Side-chain swaps in a minibinder against a Nocardia acyl transferase

The starting design was a helical minibinder of 76 residues, with its first two helices resting against strands and loops of an acyl transferase from Nocardia. All structures and effects described here were computed, and none was measured.

Target sequence: MTRTTAATTPGETDDGSGSIERPPSGPAALPAAPTSDLPVVSPSVPAAGDHPPAGTAFPGEGIGGDAAEQLQQSVDAGHQPWRLDEDAVARAFVSGRFGWSQPTITHDGPYLAVATGPNGQRVSLQLSQPARKNNGGVWVVESGLWL

Starting binder: SEQLEEFIKQQISYFYKEGKSSEEVANIVKNRTKEKVKRMSKKEKREFKRILRKNFSKYEAPKVAEELIAELGLNN

Backbone model:
């Protein structure tokens, strides 16, 4: 693969930092790569300034059943350690779905997070552990709702 | 199921604290759960009805819970 890690595009971390999906992008660069692996949800998720009305639900990561067990095994083996951190999962989700570069995450209990984007956009995220619960269980975004 | 119950409780509490009416809260719960309800077993639907009744009664809105239950088809 290319060794252009010194280029102006810090892009995705190409060293397996997020082995299955797009890596979490805390310090988000512009999405230089196409979104080729995203399932067809609709022509596009709305841009940051033009989003669905408050109360509009949207799907989460769609990680359940066998996929959740496989993710758990991968994380147990040391991949994607951010999956053990609820806030990291929430940040990665909204950064990937909406392009928010520095989302703020607040909680009202462990299963409901509110993410706030750079222009004051807000979503409510349902978080869950679809495989192992509690210690060592991976977190996923199960669903979202525009606020 | 235990995670779902806690999430529903947290969601209802959150939106009531935001000043939403009981009907607004119920619509939010409906929109967020209607796809998941399609995949629930009979046992899961019965438990979900219990959760909805409990949490809306806490806010003195038992009629809203029954309307939501009917709208979600949880009695089928």
């Amino acid at each position: 693969m290319t060794r252009t890690t010194a280029a102006t595009t810090p892009g995705e971390t190409d060293d397996g930092s997020g082995s299955i999906e797009r890596p979490p992008s805390g310090p988000a660069a512009l999405p230089a790569a196409p979104t080729s692996d995203l399932p067809v949800v609709s022509p596009s998720v709305p841009a940051a300034g033009d989003h669905p009305p408050a109360g509009t639900a949207f799907p989460g990561e769609g990680i359940g059943g066998d996929a959740a067990e496989q993710l758990q095994q991968s994380v147990d083996a040391g991949h994607q350690p951010w999956r053990l951190d609820e806030d990291a999962v929430a940040r990665a989700f909204v950064s990937g779905r909406f392009g928010w570069s520095q989302p703020t995450i607040t909680h009202d209990g462990p299963y409901l997070a509110v993410a706030t984007g750079p222009n004051g956009q807000r979503v409510s995220l349902q978080l869950s552990q679809p495989a192992r619960k509690n210690n060592g269980g991976v977190w996923v975004v199960e669903s979202g709702l525009w606020l | 199921s235990e995670q779902l119950e806690e999430f529903i409780k947290q969601q209802i509490s959150y939106f009531y604290k935001e000043g939403k009416s009981s009907e607004e809260v119920a619509n939010i719960v409906k929109n967020r759960t209607k796809e998941k309800v399609k995949r629930m077993s009979k046992k899961e639907k019965r438990e979900f009805k219990r959760i909805l009744r409990k949490n809306f009664s806490k806010y003195e809105a038992p009629k809203v819970a029954e309307e939501l239950i009917a709208e979600l088809g949880l009695n089928n």

On binder helix 1, Gln3, Glu6, Phe7 and Gln10 gathered around target Tyr111, while Phe7, Gln11 and Tyr14 lay against target Leu112. Binder Phe15 met target Leu145, as did Ile28 and Arg32 from helix 2. Binder Lys17 and Lys36 formed salt bridges with target Asp108 and Glu142, respectively. At each step, a script applied swaps to the best design so far, the incumbent.

Step 1 put glutamine in place of Glu2 and asparagine in place of Arg32, and predicted affinity decreased. The arginine had hydrogen-bonded to target Ser124 and rested on Gly144 and Leu145, whereas the shorter asparagine only grazed target Ala57 and Leu145. Gln2 found target Tyr111, but the binder shifted, separating its Gln3 from target Gln129 and its Phe7 from Tyr111. Either swap could have been responsible.

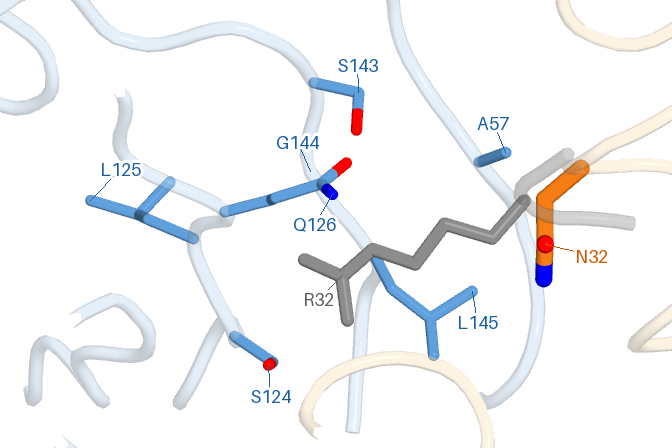
Asparagine (orange) in place of binder Arg32 (gray), with target residues including Ala57, Ser124 and Leu145 in blue. These views use one predicted model apiece and draw its polar contacts as dashes; the text follows the consensus of the predictions, so the two can differ.

Step 2 tried tryptophan in place of both Gln11 and Ile28. Predicted affinity decreased sharply. Trp11 kept target Leu112 and added Ser124 and Leu145, while Trp28 spread from target Leu145 to Gly55 and Leu147. However, binder Tyr14 lost its hydrogen bond to target Arg122, and binder Arg32 its packing against Ser124. The bulky rings may have disturbed their neighbours even as they covered more surface.

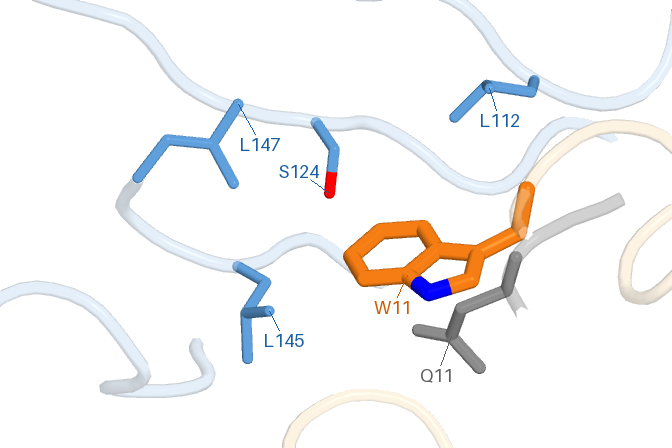
Tryptophan in place of binder Gln11, with target Leu112, Ser124, Leu145 and Leu147.

In step 3, tryptophan in place of Glu2 brought a large decrease in predicted affinity. The glutamate, near the start of helix 1, had no lasting contact with the target, yet the variant could not be placed reliably. The contacts did not explain this.

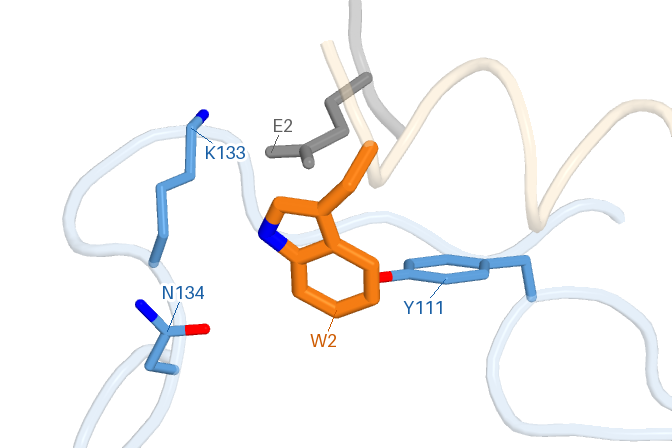
Tryptophan in place of binder Glu2, with target Tyr111, Lys133 and Asn134.

Step 4 combined tyrosine in place of Phe15 with leucine in place of Arg32, and predicted affinity decreased greatly. No dependable binding arrangement emerged. Phe15 had lain against target Leu145 and Leu147, where an added hydroxyl might be unwelcome, and leucine could not supply the arginine's hydrogen bonds. The two effects could not be separated.

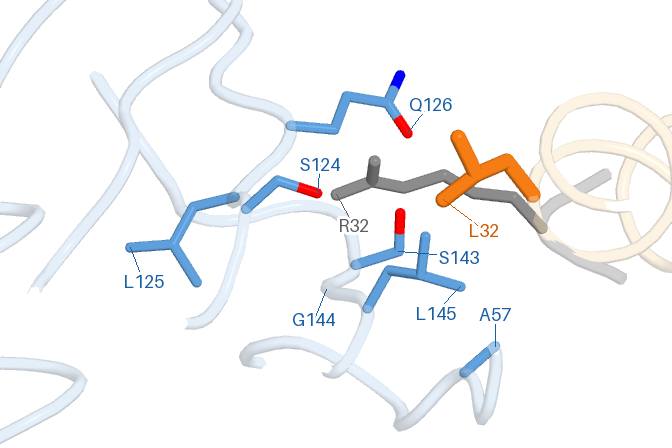
Leucine in place of binder Arg32, with target Ser124, Gly144 and Leu145.

With tyrosine in place of Gln3 and serine in place of Tyr14, step 5 saw predicted affinity decrease steeply. The binder's position became uncertain. Gln3 had hydrogen-bonded to the backbone of target Gln129, and Tyr14 had covered target Asp108, Leu112 and Val114. Serine is too small to span that patch, so helix 1 may have lost support at either end.

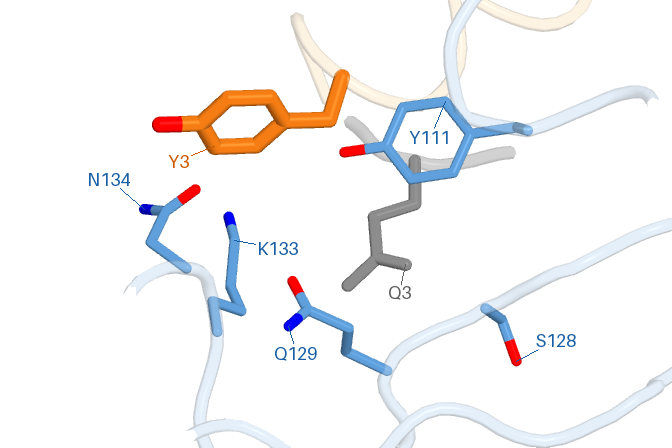
Tyrosine in place of binder Gln3, overlaid on the earlier pose, with target Tyr111 and Gln129.

Step 6 introduced leucine in place of Phe7 and tyrosine in place of Gln10. The decrease in predicted affinity was large, and the complex was poorly defined. Phe7 had nestled against target Tyr111, Leu112 and Gln126, while Gln10 had hydrogen-bonded to the backbone of Tyr111 and Leu112. A smaller side chain might underfill the first site, and a rigid ring would be unlikely to reproduce the bonds at the second.

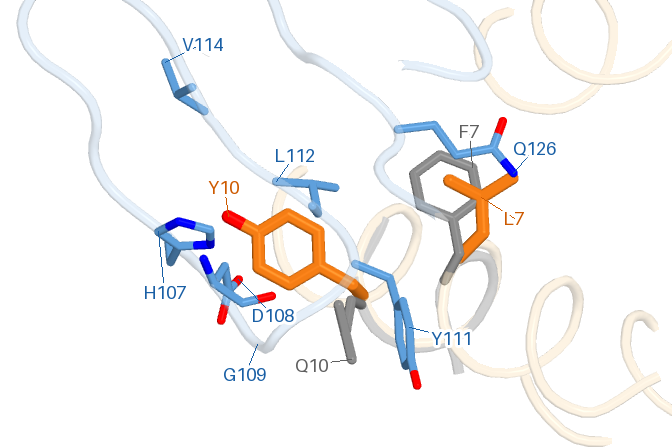
Leucine in place of binder Phe7 and tyrosine in place of Gln10, overlaid on the earlier pose, with target Tyr111, Leu112 and Gln126.

Step 7 tested glutamate in place of Phe7, which decreased predicted affinity heavily. Glu7 still touched target Tyr111 and Gln126, but it lost Leu112 and brought a negative charge near target Glu142. Lost hydrophobic contact and charge repulsion probably outweighed the new hydrogen bonds made by binder Gln11 and Arg32.

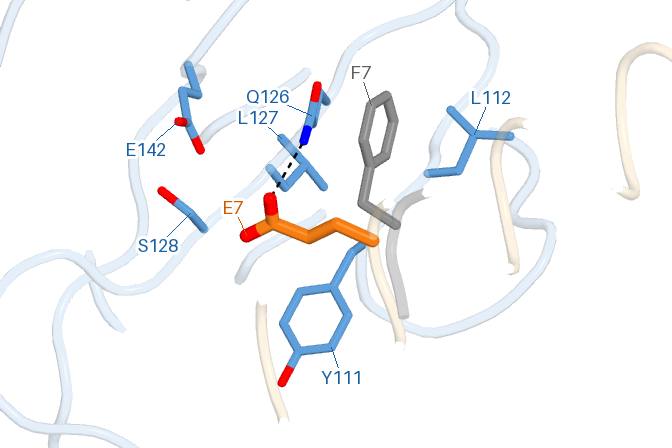
Glutamate in place of binder Phe7, with target Tyr111, Leu112, Gln126 and Glu142.

Glutamate in place of Phe15 and lysine in place of Arg32 followed in step 8, and predicted affinity decreased sharply. With no trustworthy pose, the cause stayed open. A charge would plausibly suit target Leu145 and Leu147 less well than a phenyl ring, while lysine kept the arginine's charge without its hydrogen-bonding geometry.

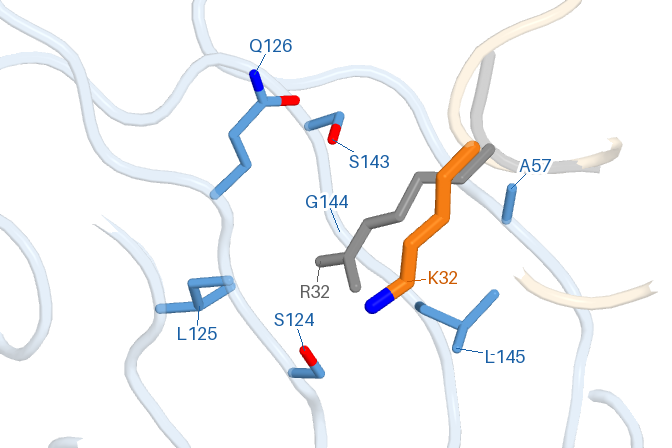
Lysine in place of binder Arg32, overlaid on the earlier pose, with target Ser124, Gly144 and Leu145.

Step 9, arginine in place of Glu18, produced a large decrease in predicted affinity. The glutamate on helix 1 had just brushed target Arg122, and its replacement found no steady partner. Reversing a charge near that positive residue may have been costly, despite added packing by binder Gln10 and Tyr14.

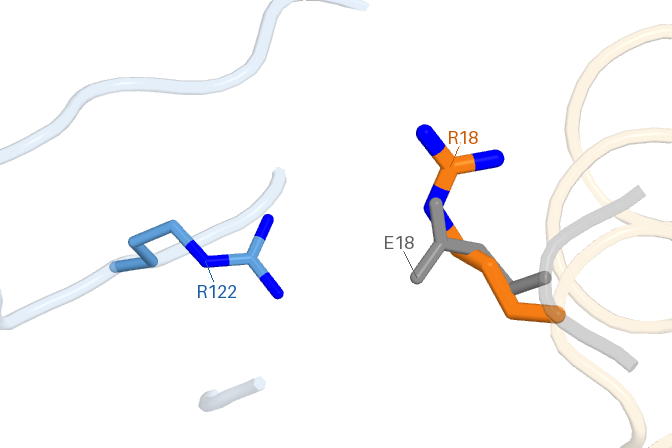
Arginine in place of binder Glu18, with target Arg122.

Step 10 paired lysine in place of Gln10 with leucine in place of Phe15. Predicted affinity decreased greatly, and the binder had no clear placement. Unlike glutamine, lysine's charged tip cannot accept hydrogen bonds from the target backbone at Tyr111 and Leu112. Leucine also offered less surface to target Leu145 and Leu147, so either swap might have mattered.

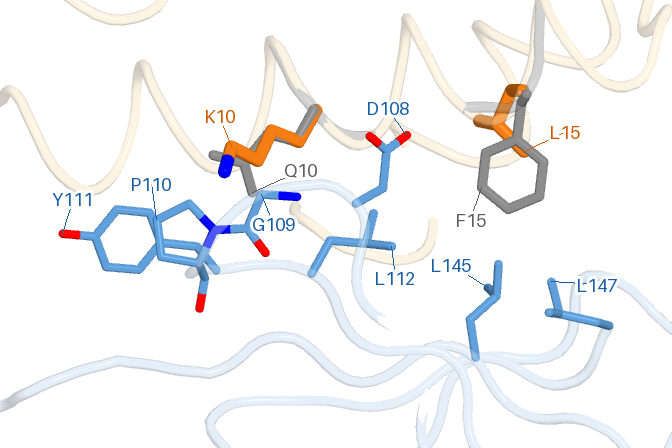
Lysine in place of binder Gln10 and leucine in place of Phe15, overlaid on the earlier pose, with target Tyr111, Leu112, Leu145 and Leu147.

In step 11, glycine in place of both Glu2 and Lys17 decreased predicted affinity steeply, leaving the pose in doubt. This removed the lysine that had paired with target Asp108, and flexible glycines may also have loosened helix 1. The starting design remained the incumbent.

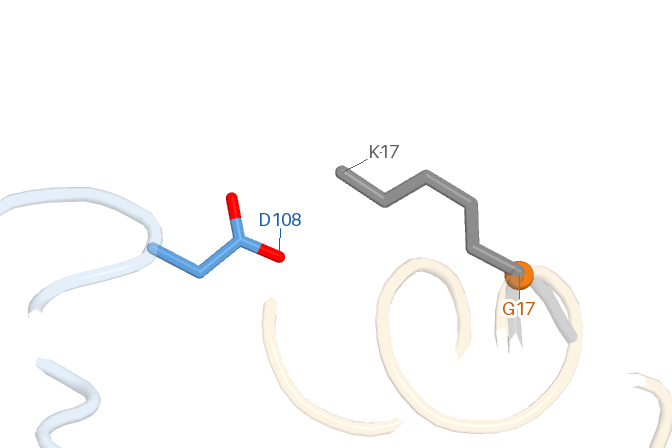
Glycine in place of binder Lys17, overlaid on the earlier pose, with target Asp108.

Step 12 put glutamate in place of both Gln10 and Pro62, and predicted affinity increased. Glu10 preserved the packing against target Gly109 and Tyr111 and the hydrogen bonds to the backbone of Tyr111 and Leu112, although binder Tyr14 slipped off target Asp108. Glutamate has glutamine's reach, and its charged end may accept backbone hydrogen bonds more strongly. Position 62, in helix 4, had no regular target contact before or after, but an indirect contribution remained possible. Both swaps entered the incumbent.

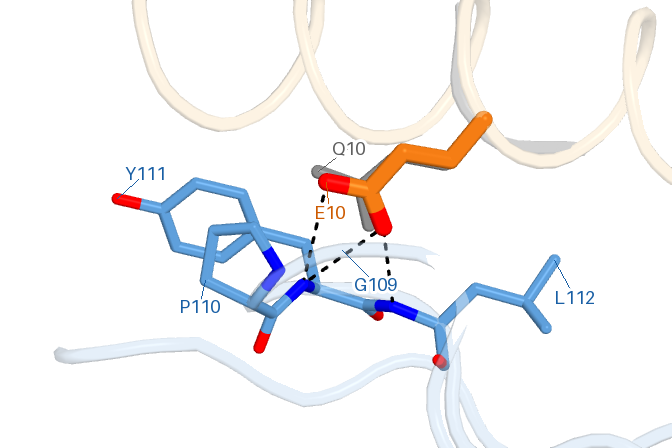
Glutamate in place of binder Gln10, with the old binder overlaid on the new pose beside target Gly109, Tyr111 and Leu112.

Step 13 tried leucine in place of Phe7 alone, and predicted affinity decreased sharply. Like glutamate before it, leucine kept target Tyr111 and Gln126 but missed Leu112, and contacts gained elsewhere did not compensate. Being hydrophobic was apparently insufficient here without the ring's size and shape.

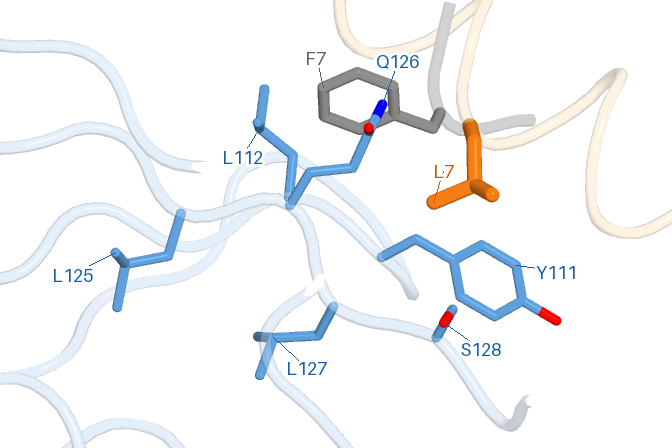
Leucine in place of binder Phe7, with target Tyr111, Leu112 and Gln126.

Aspartate in place of Glu10 and leucine in place of Glu18 made up step 14. Predicted affinity decreased heavily, and no convincing complex formed in the model. Aspartate, a carbon shorter, may have fallen short of the target backbone at Tyr111 and Leu112, but the leucine also removed a negative charge near target Arg122.

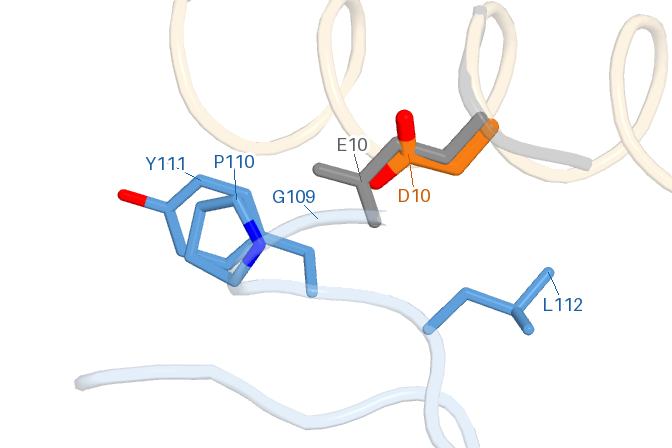
Aspartate in place of binder Glu10, overlaid on the earlier pose, with target Gly109, Tyr111 and Leu112.

Step 15 combined methionine in place of Glu6 with leucine in place of Gln11, giving an increase in predicted affinity. The partners stayed the same: target Tyr111 for position 6 and target Leu112 for position 11. Nonpolar side chains probably matched that aromatic ring and aliphatic surface better than polar ones had, and leucine did so without the bulk of the earlier tryptophan. Binder Asn31 also gained contact with target Leu145. Both swaps were carried forward, their separate contributions unknown.

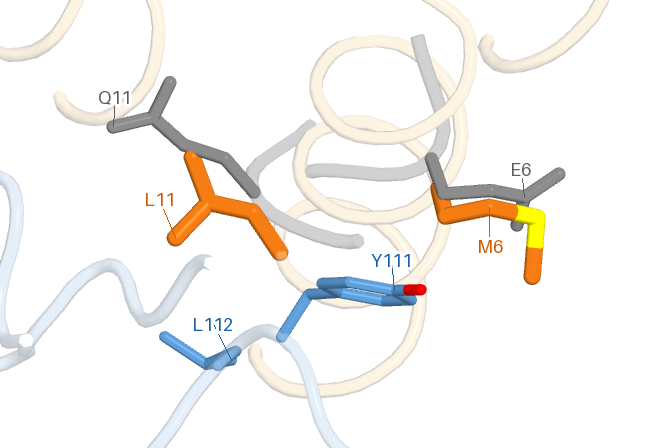
Methionine in place of binder Glu6 and leucine in place of Gln11, with target Tyr111 and Leu112.

Step 16 brought aspartate in place of Glu10 and isoleucine in place of Tyr14. A large decrease in predicted affinity followed, with the binding mode unresolved. In the incumbent, Tyr14 hydrogen-bonded to target Thr106 and lay against His107, Leu112 and Val114. Isoleucine lacked both ring and hydroxyl, and the shortened acid at position 10 may again have contributed.

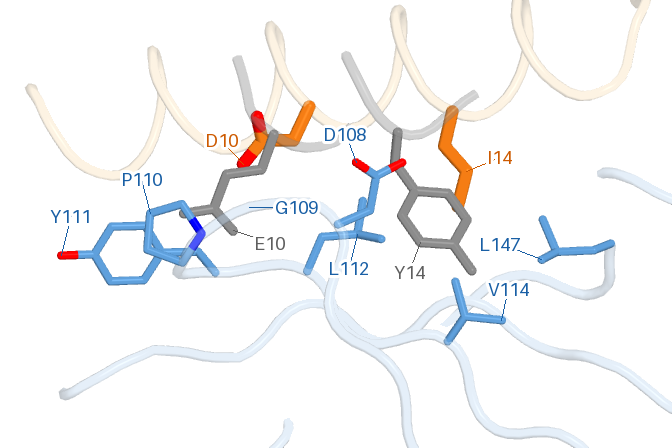
Aspartate in place of binder Glu10 and isoleucine in place of Tyr14, with target Tyr111, Leu112 and Val114.

In step 17, asparagine in place of Arg32 increased predicted affinity and joined the incumbent. The arginine had hydrogen-bonded to target Ser143 and the Ser124 backbone, and had touched Gly144 and Leu145. Asn32 kept only Leu145, while binder Lys36 gained a hydrogen bond to Ser143, perhaps because the smaller neighbour left it room. The same swap had accompanied a decrease in step 1, suggesting that either Gln2 caused that loss or the intervening swaps changed what position 32 needed.

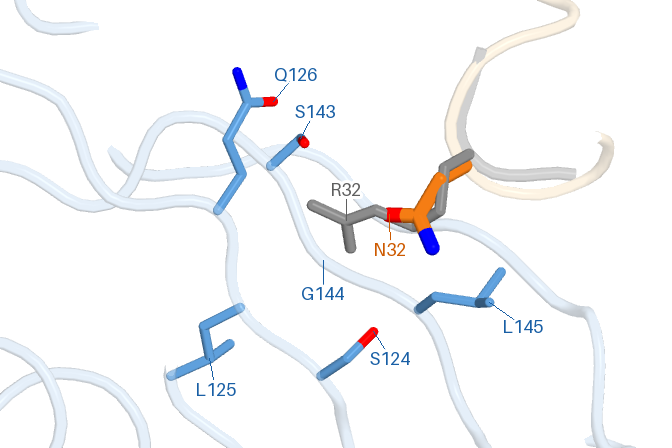
Asparagine in place of binder Arg32, with target Ser124, Ser143 and Leu145.

This incumbent was the best design overall. It carried Met6, Glu10, Leu11, Asn32 and Glu62, its interface was modelled with confidence, and its predicted affinity had increased greatly over the start.

Final binder: SEQLEMFIKELISYFYKEGKSSEEVANIVKNNTKEKVKRMSKKEKREFKRILRKNFSKYEAEKVAEELIAELGLNN

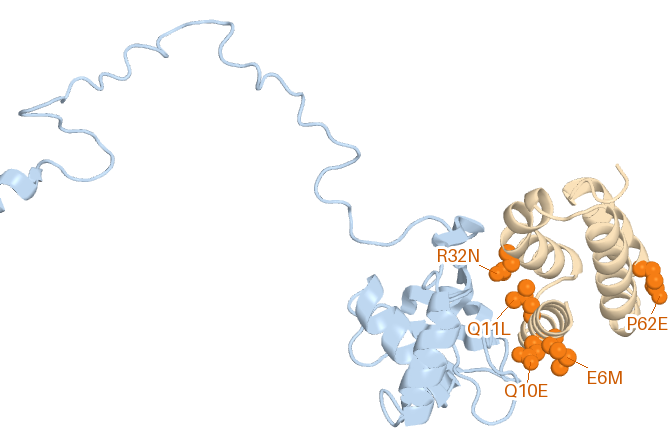
The final complex, with the target pale blue, the binder pale orange and the side chains that differ from the start as orange spheres.

The predictions favored a binder whose first helix fitted closely around target Tyr111 and Leu112. That meant an aromatic ring at position 7 and, on the evidence of paired swaps, medium-sized hydrophobic side chains at 6 and 11 and a glutamate at 10 long enough to reach the target backbone. Binder Tyr14 over target Leu112 and Val114, and Phe15 against target Leu147, appeared worth keeping, though neither was changed alone. Around this core, the favored design paired binder Lys17 with target Asp108 and binder Glu18 with target Arg122. On helix 2, it had a compact Asn32 against target Leu145 and Lys36 bonded to target Gln126 and Ser143.

The predictions argued against leucine or glutamate at position 7, arginine at 18 and tryptophan at 2. With less certainty about the individual swaps, they also disfavored a short, positive or aromatic side chain at 10, tryptophans at 11 and 28, and glycines in helix 1.